# Shaping an antibody against a phage transcriptional regulator

We begin with an antibody Fv, its heavy chain (HC) and light chain (LC) modelled against a phage transcriptional regulator from Enterobacterales.

Target: MKHPAVERAIQIAGSQKSLAVAIGRPQSLISSWLNCKKKVSAKSVPEIVDLTNGEVLAHELRPDLPRVFPAPKD

Starting design: VH: EVQLVESGGGLVRPGRSLRLSCTVSGFTFKDYYASWVRQAPGKGLEWISFIRSFRLRGTKEYAASVKGRFTISRDDSKNIAYLQMNSLKTEDTAVYYCTRNPIPSRGKYSDNSREVWGQGTTVTVSS VL: DIQMTQSPSSLSASVGDRVTITCRTSQDINKFFAWYQQKPGKAPKLLIFDATTLQTGVPSRFSGSGSGTVFTLTISSLQPEDFAAYYCQQRNDFPRTFGQGTRLEIK

Backbone model:
């Protein structure tokens, strides 16, 4: 199973390596997020949101933390 | 109408330089990625360069065969992408295509996000 | 670099035939994969992106399948305008890479 929001972030950055460099993380961590082997690090969530200019939203990256990263009301 | 038109191709001797232009119309170029792809006579397609949109700060990627010799750039105010080709080799002989590459978008869906290609410009590098 | 290997390299078929072209990748590229069609003297045309999604305006007789390392393009009933070269492309890594091409010819 692949993480859909991480997939979109990768496509926006252009590659897994490009995403990793943009947010200052190892590519192996991006791969573990993509394959749902680890949850996206909470510290990286705002960085991915900013990198993608909101095309990827915080609650999509960590749907298990709705109080920390609530879905926008609209 | 979305349109990409390449220009600047021609016949040059090895070691010389050319600059290709890709003039875009019918859309807001700054919001899109662009690529250059080439095709040598009788051969397949080779991706050579990529530049991201304005909001991703126009960062660039290159194929190893051209890195250090070619530079992609963009002028969003003029809706033009460029490919500066230095130290040309006979192996660079090809038709050069520019493409508009869409960015995945959440929450808005538009047929205007299609990938679009120009018709190409021919570069011949020969003694 | 990710190598893309297409099979067959060339194929002869008749109008109305069902044809399948396969592209194998040297490593897992997820679904970051596209198919292109190119007619002589023309620019390539995107048929399918994200492995299975038809580009707007592409006829429904074209379909794509696969993920990971093996991908297929299927044309369910060949039309005269489908005789062309076909290329696969991976979009997982830089540099982007294309397959060597498959030439589909009229029998």
């Amino acid at each position: 199973m692949k993480h859909p929001a991480v997939e979109r972030a990768i496509q926006i950055a252009g590659s897994q390596k490009s995403l990793a460099v943009a947010i200052g993380r190892p590519q192996s961590l991006i791969s573990s997020w993509l394959n749902c082997k680890k949850k996206v690090s909470a510290k990286s969530v705002p960085e991915i949101v900013d990198l993608t200019n909101g095309e990827v939203l915080a609650h999509e990256l960590r749907p298990d933390l709705p109080r920390v990263f609530p879905a926008p009301k609209d | 109408e979305v349109q990409l038109v390449e220009s600047g191709g021609g016949l040059v001797r090895p070691g010389r330089s050319l600059r290709l232009s890709c003039t875009v119309s019918g859309f807001t170029f700054k919001d899109y990625y662009a690529s250059w792809v080439r095709q040598a006579p009788g051969k397949g397609l080779e991706w050579i360069s990529f530049i991201r949109s304005f909001r991703l700060r126009g960062t660039k990627e290159y194929a190893a065969s051209v890195k250090g010799r070619f530079t992609i750039s963009r002028d969003d105010s003029k809706n033009i992408a460029y490919l500066q080709m230095n130290s040309l080799k006979t192996e660079d002989t090809a038709v050069y295509y520019c493409t508009r590459n869409p960015i995945p978008s959440r929450g808005k869906y538009s047929d205007n996000s299609r990938e679009v290609w120009g018709q190409g410009t021919t570069v011949t590098v020969s003694s | 670099d990710i190598q893309m290997t297409q099979s067959p390299s060339s194929l002869s078929a008749s109008v109305g035939d069902r044809v399948t072209i396969t592209c194998r990748t040297s490593q897992d590229i997820n679904k970051f994969f596209a198919w292109y069609q190119q007619k002589p003297g023309k620019a390539p045309k995107l048929l399918i992106f994200d492995a299975t999604t038809l580009q707007t305006g592409v006829p429904s007789r074209f379909s794509g399948s696969g993920s990971g390392t093996v991908f297929t393009l299927t044309i369910s009933s060949l039309q005269p305008e489908d005789f062309a070269a076909y290329y696969c492309q991976q979009r997982n890594d830089f540099p982007r890479t294309f397959g060597q091409g498959t030439r589909l010819e009229i029998k």

Numbering runs sequentially along each chain, and residues without an HC or LC label belong to the target. Nothing here has been made or tested, so every structure and binding effect is a prediction.

The antibody sits over the target's helix around E7 to A13 and the loop that follows. HC Y33, HC R52 and LC R96 hydrogen-bond to the backbone of I12, A13 and G14, respectively. LC F32 lies against the helix, while HC R55 and HC R106 form salt bridges with E55 and E60. We compare each candidate with the working design, the best so far.

## HC N112→Y / LC N30→Y

HC N112, in CDR-H3, has no steady target contact, and LC N30, in CDR-L1, grazes K2 and L34. Two tyrosines here are predicted to leave binding about the same, so we keep the starting design. LC Y30 packs against K2 and E7 and hydrogen-bonds to E7, but losses elsewhere, including the HC R55 salt bridge, may offset that.

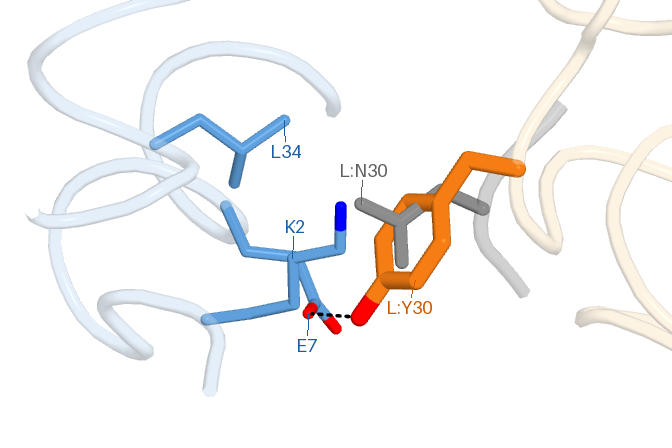
LC N30→Y near target K2, E7 and L34, with the old side chain gray, the new one orange and the target blue. Only one of the repeated predictions is pictured each time, with dashes for its possible hydrogen bonds; a bond that most other predictions lack is treated as absent in the text.

## HC I103→F / HC P104→Q

In CDR-H3, HC I103 brushes I12 and HC P104 rests on Q11 and I12. This candidate is predicted to bind worse. The phenylalanine packs against I12, and the glutamine's backbone hydrogen-bonds to R8, but the proline's packing is gone, perhaps along with its restraint on the loop.

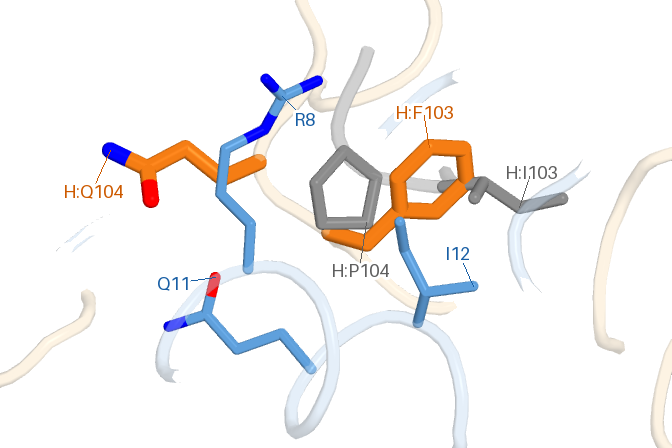
HC I103→F / HC P104→Q with target R8, Q11 and I12.

## HC P104→L

Now the proline on Q11 and I12 changes alone. Leucine is predicted to weaken binding. It touches R8 and Q11 but leaves I12, suggesting that a hydrophobic side chain cannot simply replace proline's compact, rigid ring.

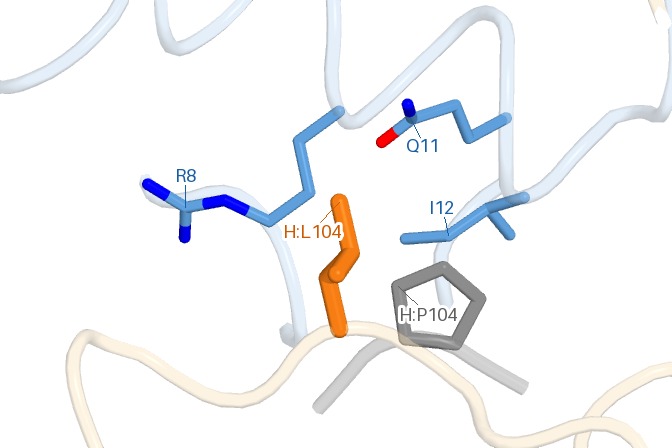
HC P104→L with target R8, Q11 and I12.

## HC Y33→K / LC F32→Y

HC Y33, in CDR-H1, bonds to the I12 backbone, and LC F32, in CDR-L1, covers E7, I10 and Q11. The pair is predicted to diminish binding sharply, and no reliable pose emerges. Burying a new charge or hydroxyl could be costly, but we cannot separate the two.

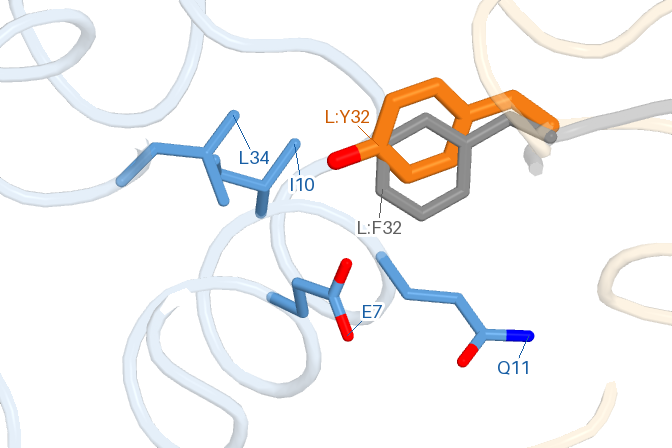
LC F32→Y with target E7, I10, Q11 and L34.

## HC Y33→T / LC N92→Y

Here we change that same backbone-binding tyrosine along with LC N92, which skims S15 and Q16 from CDR-L3. The candidate is predicted to bind far worse, with its placement uncertain. Threonine may fall short of I12, or the new ring may crowd the target's loop.

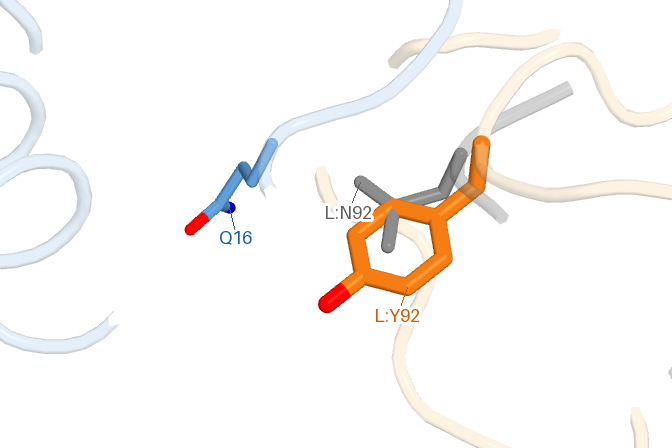
LC N92→Y beside target Q16.

## HC R106→Y / LC F32→T

HC R106, in CDR-H3, touches R8, E55 and L57 and pairs with E60, while LC F32 covers the helix. These mutations are predicted to be very harmful. We have no trustworthy pose, though removing both a complementary charge and a broad packing surface is a plausible cause.

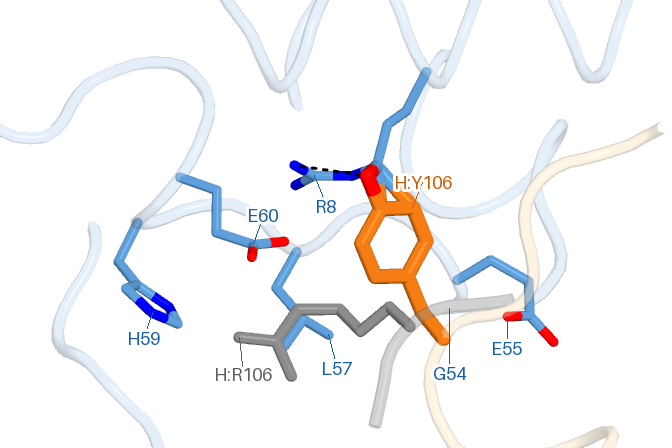
HC R106→Y with target R8, G54, E55, L57, H59 and E60.

## HC S105→D / LC F94→S

HC S105 lies lightly against R8 and E55, and LC F94, in CDR-L3, packs on G14 and S15. Together the mutations are predicted to weaken binding greatly, leaving the pose unresolved. Aspartate might repel E55, and serine offers little surface to cover the loop.

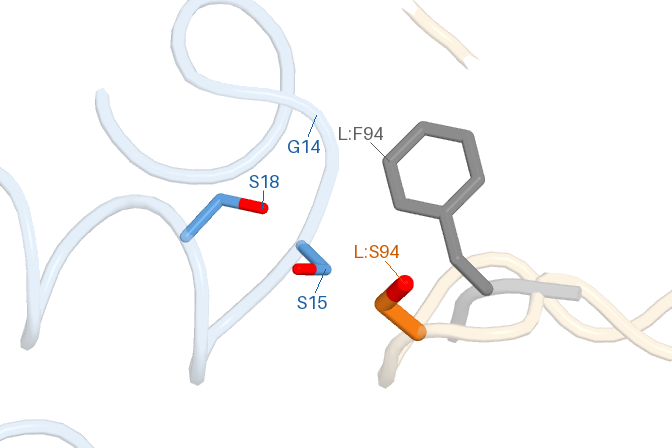
LC F94→S with target G14, S15 and S18.

## HC R114→K

This CDR-H3 arginine makes no lasting target contact. Lysine is predicted to be harmless but no improvement, so the working design stands. It keeps the charge and also stays off the target, which probably explains the tolerance.

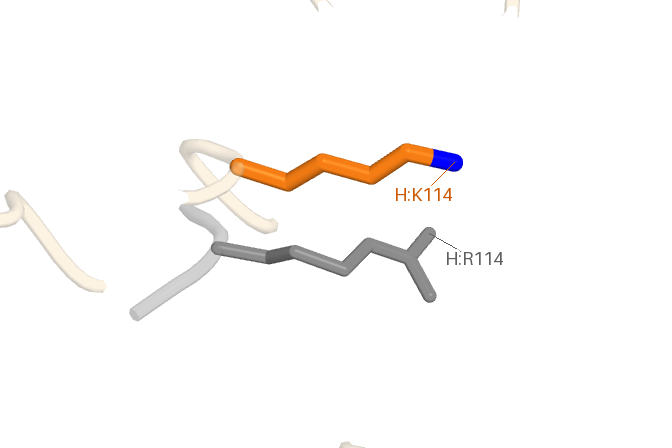
HC R114→K, with no target residue close enough to draw.

## HC S53→N / LC N92→S

HC S53, in CDR-H2, has no steady contact, and LC N92 only skims S15 and Q16. This pair is predicted to boost binding greatly and becomes the working design. HC N53 stays off the target, LC S92 lightly touches G14 through Q16, and HC R55 trades its E55 salt bridge for a hydrogen bond to target N53. These small shifts do not explain so large a gain.

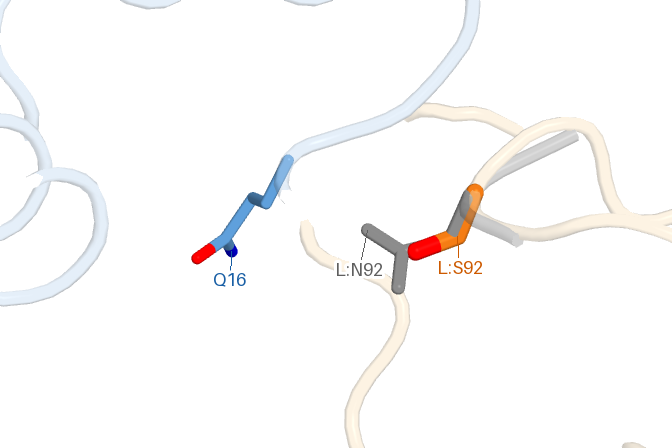
LC N92→S beside target Q16.

## HC R106→Y / LC R96→K

HC R106 now hydrogen-bonds with G54 and E55 and packs on E55 and L57. LC R96, in CDR-L3, bonds to the G14 backbone. Replacing both is predicted to diminish binding severely, with no dependable pose. Lysine keeps the charge but may miss the hydrogen-bond geometry, and tyrosine may again suit the acidic patch poorly.

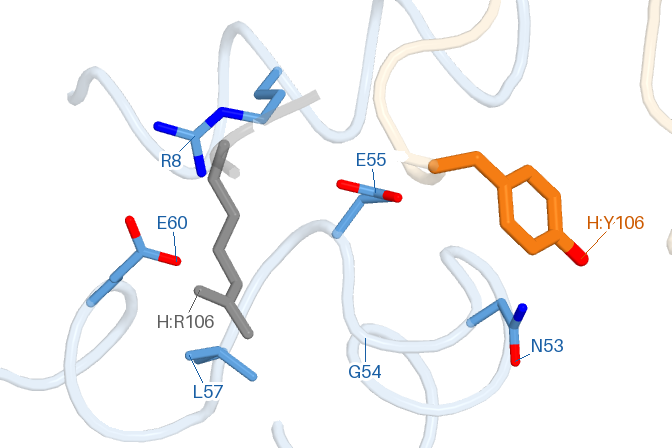
HC R106→Y, laid onto the earlier design's pose, with target R8, N53, G54, E55, L57 and E60.

## HC Y33→W / HC P104→E

Both original residues pack against I12, and the tyrosine also bonds to its backbone. The candidate is predicted to bind much worse and finds no convincing pose. Extra bulk or a charge beside hydrophobic I12 could each be responsible.

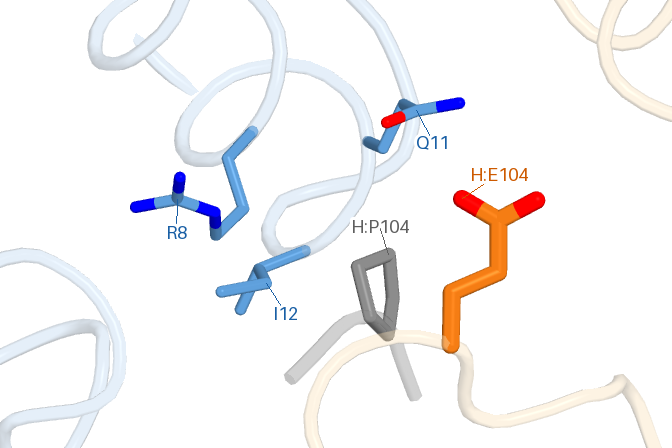
HC P104→E, laid onto the earlier design's pose, with target R8, Q11 and I12.

## HC Y33→N

This time the tyrosine on I12 changes alone. Asparagine is predicted to strengthen binding, and we carry it forward. It keeps the backbone hydrogen bond without the ring's packing. HC L56 gains A13 and HC I103 gains E55, while HC R106 lets go of G54 and E55. A compact amide may preserve the useful bond while letting its neighbors settle.

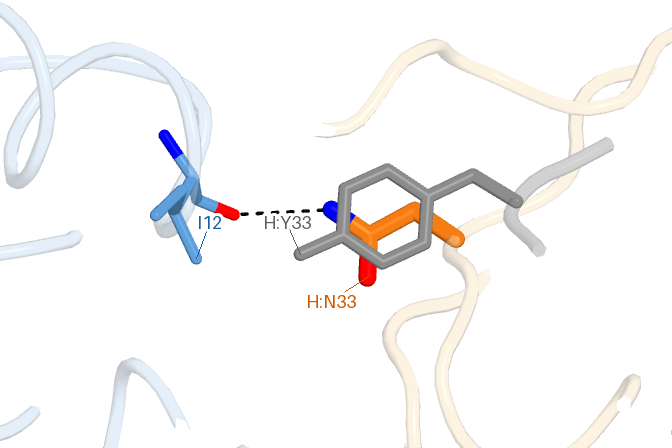
HC Y33→N beside target I12.

## HC I103→K

HC I103 now packs against E55. Lysine here is predicted to be harmful, even though it keeps that packing and adds a salt bridge to E55. Perhaps the ion pair does not repay the cost of taking water from both charges.

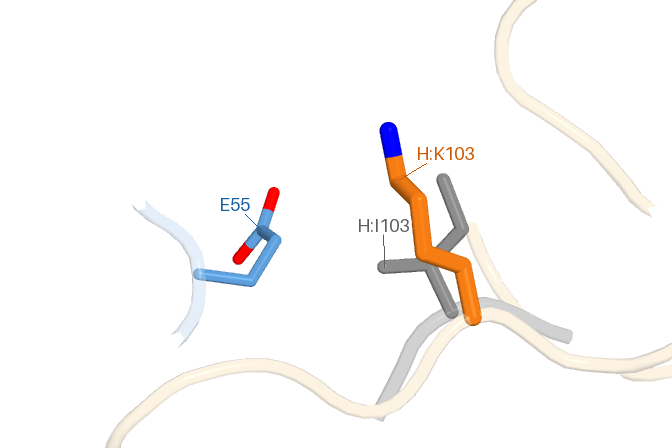
HC I103→K beside target E55.

## HC N33→F / LC N30→D

HC N33 holds the I12 backbone, and LC N30 grazes K2, E7 and L34. This candidate is predicted to bind far worse. The aspartate pairs with K2 and hydrogen-bonds to N35, but phenylalanine can only pack on I12. Losing the backbone bond may matter, as may the contacts lost by HC R55, HC L56 and HC I103.

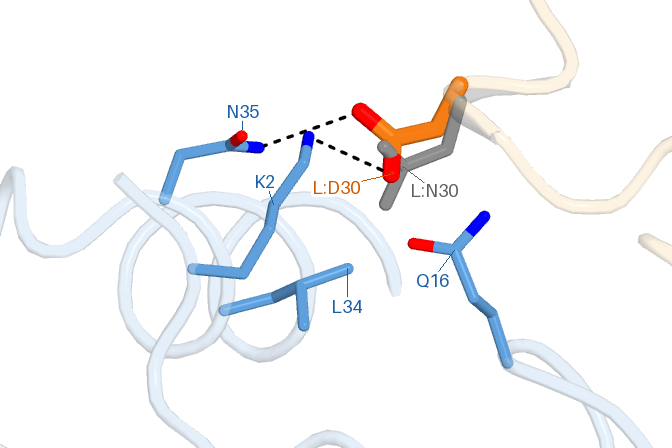
LC N30→D, with the old binder laid onto the new pose, near target K2, Q16, L34 and N35.

## HC S105→T / LC F32→V

HC S105 now hydrogen-bonds to E55, and LC F32 still spans E7, I10 and Q11. The mutations are predicted to weaken binding substantially. Threonine only brushes R8 and E55, and valine, presumably too short, loses steady contact with the helix. Either loss could contribute.

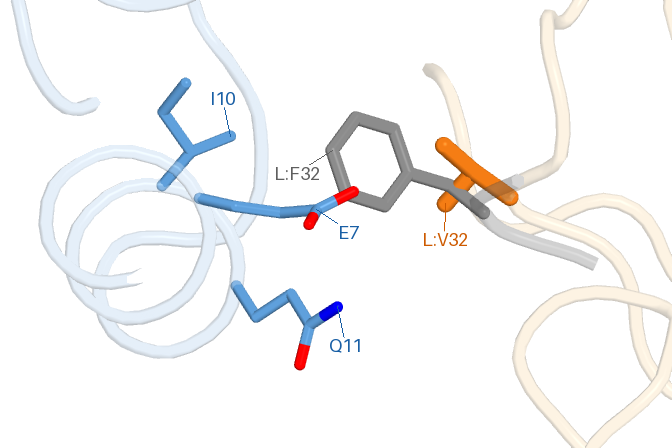
LC F32→V with target E7, I10 and Q11.

## HC R55→P / HC Y109→T

HC R55, in CDR-H2, packs on L51 and N53 and hydrogen-bonds to the latter, while HC Y109, in CDR-H3, just reaches Q11. The pair is predicted to be strongly harmful. Proline keeps the packing but cannot donate a hydrogen bond and may distort the loop. Threonine makes no steady contact.

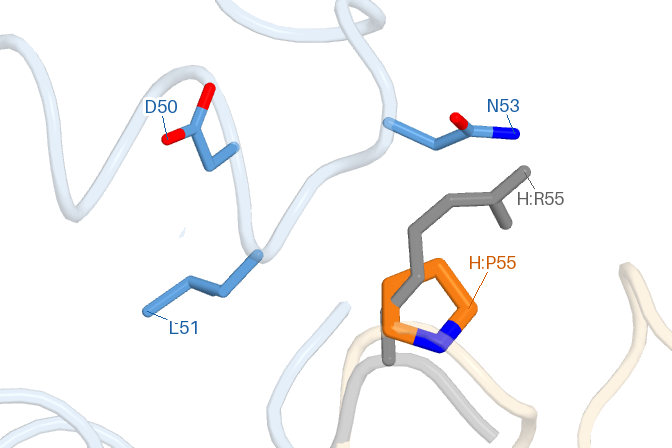
HC R55→P with target D50, L51 and N53.

## HC R55→N / LC N30→Y

We return to the arginine on L51 and N53 and the asparagine grazing K2, E7 and L34. This combination is predicted to be helpful and becomes the working design. HC N55 keeps the packing and hydrogen-bonds to the D50 backbone. LC Y30 again packs on K2 and E7 and bonds to E7, although LC D50 now sits near that glutamate's like charge. Both new bonds may help, but neither mutation is isolated.

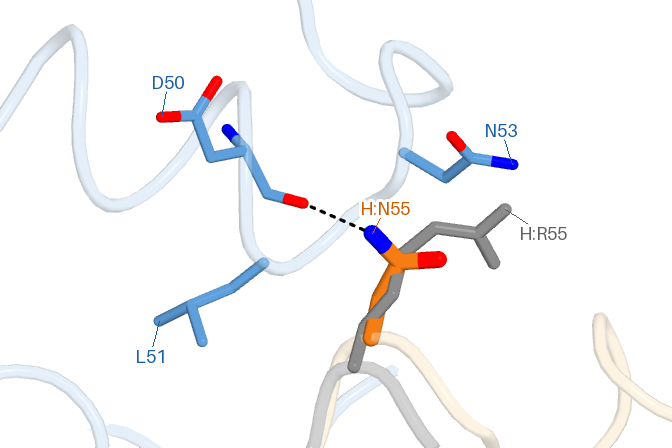
HC R55→N with target D50, L51 and N53.

## HC R52→N

From CDR-H2, HC R52 hydrogen-bonds to the A13 backbone and to S18. Asparagine is predicted to diminish binding greatly. It keeps A13 but loses S18, while HC N55 slips from D50 and N53, and LC F32 from I10. Arginine's reach probably helps seat the wider interface.

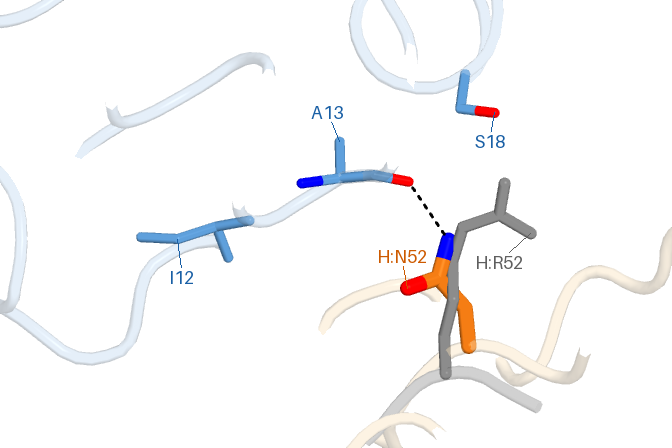
HC R52→N with target I12, A13 and S18.

## The final design

The best design carries HC Y33→N / HC S53→N / HC R55→N / LC N30→Y / LC N92→S. It is predicted to bind far better than the start, and its interface is modelled with confidence.

Final design: VH: EVQLVESGGGLVRPGRSLRLSCTVSGFTFKDYNASWVRQAPGKGLEWISFIRNFNLRGTKEYAASVKGRFTISRDDSKNIAYLQMNSLKTEDTAVYYCTRNPIPSRGKYSDNSREVWGQGTTVTVSS VL: DIQMTQSPSSLSASVGDRVTITCRTSQDIYKFFAWYQQKPGKAPKLLIFDATTLQTGVPSRFSGSGSGTVFTLTISSLQPEDFAAYYCQQRSDFPRTFGQGTRLEIK

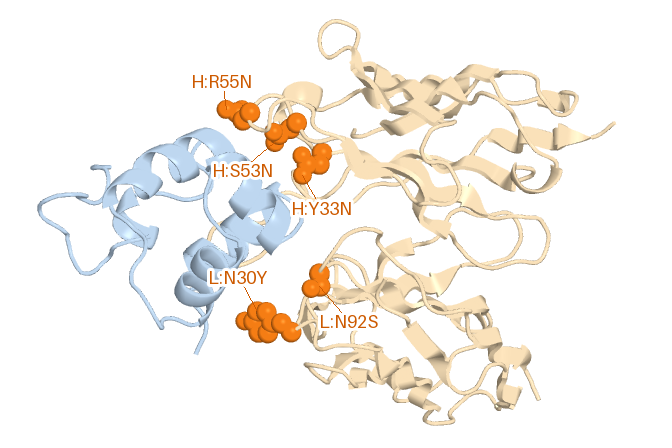
The whole final complex, target pale blue and binder pale orange, with side chains that differ from the start as orange spheres.

## What this target wants

The predictions favor hydrogen-bond donors facing the target's exposed backbone: asparagine at HC 33 for I12, and a long arginine at HC 52 for A13 and S18. Proline at HC 104 and isoleucine at HC 103 supply compact packing. Single mutations support these choices.

Paired mutations give less certain support for phenylalanines at LC 32 and LC 94, arginines at LC 96 and HC 106, asparagines at HC 53 and HC 55, tyrosine at LC 30, and serines at LC 92 and HC 105. HC L56 on I12, A13 and L51, and LC K31 on E7, also line the interface but are never varied.

The predictions argue against shortening HC R52, replacing HC P104 or giving up the aromatic cover on the helix. They also caution against chasing salt bridges, since both candidates whose new residue forms one are predicted to bind worse.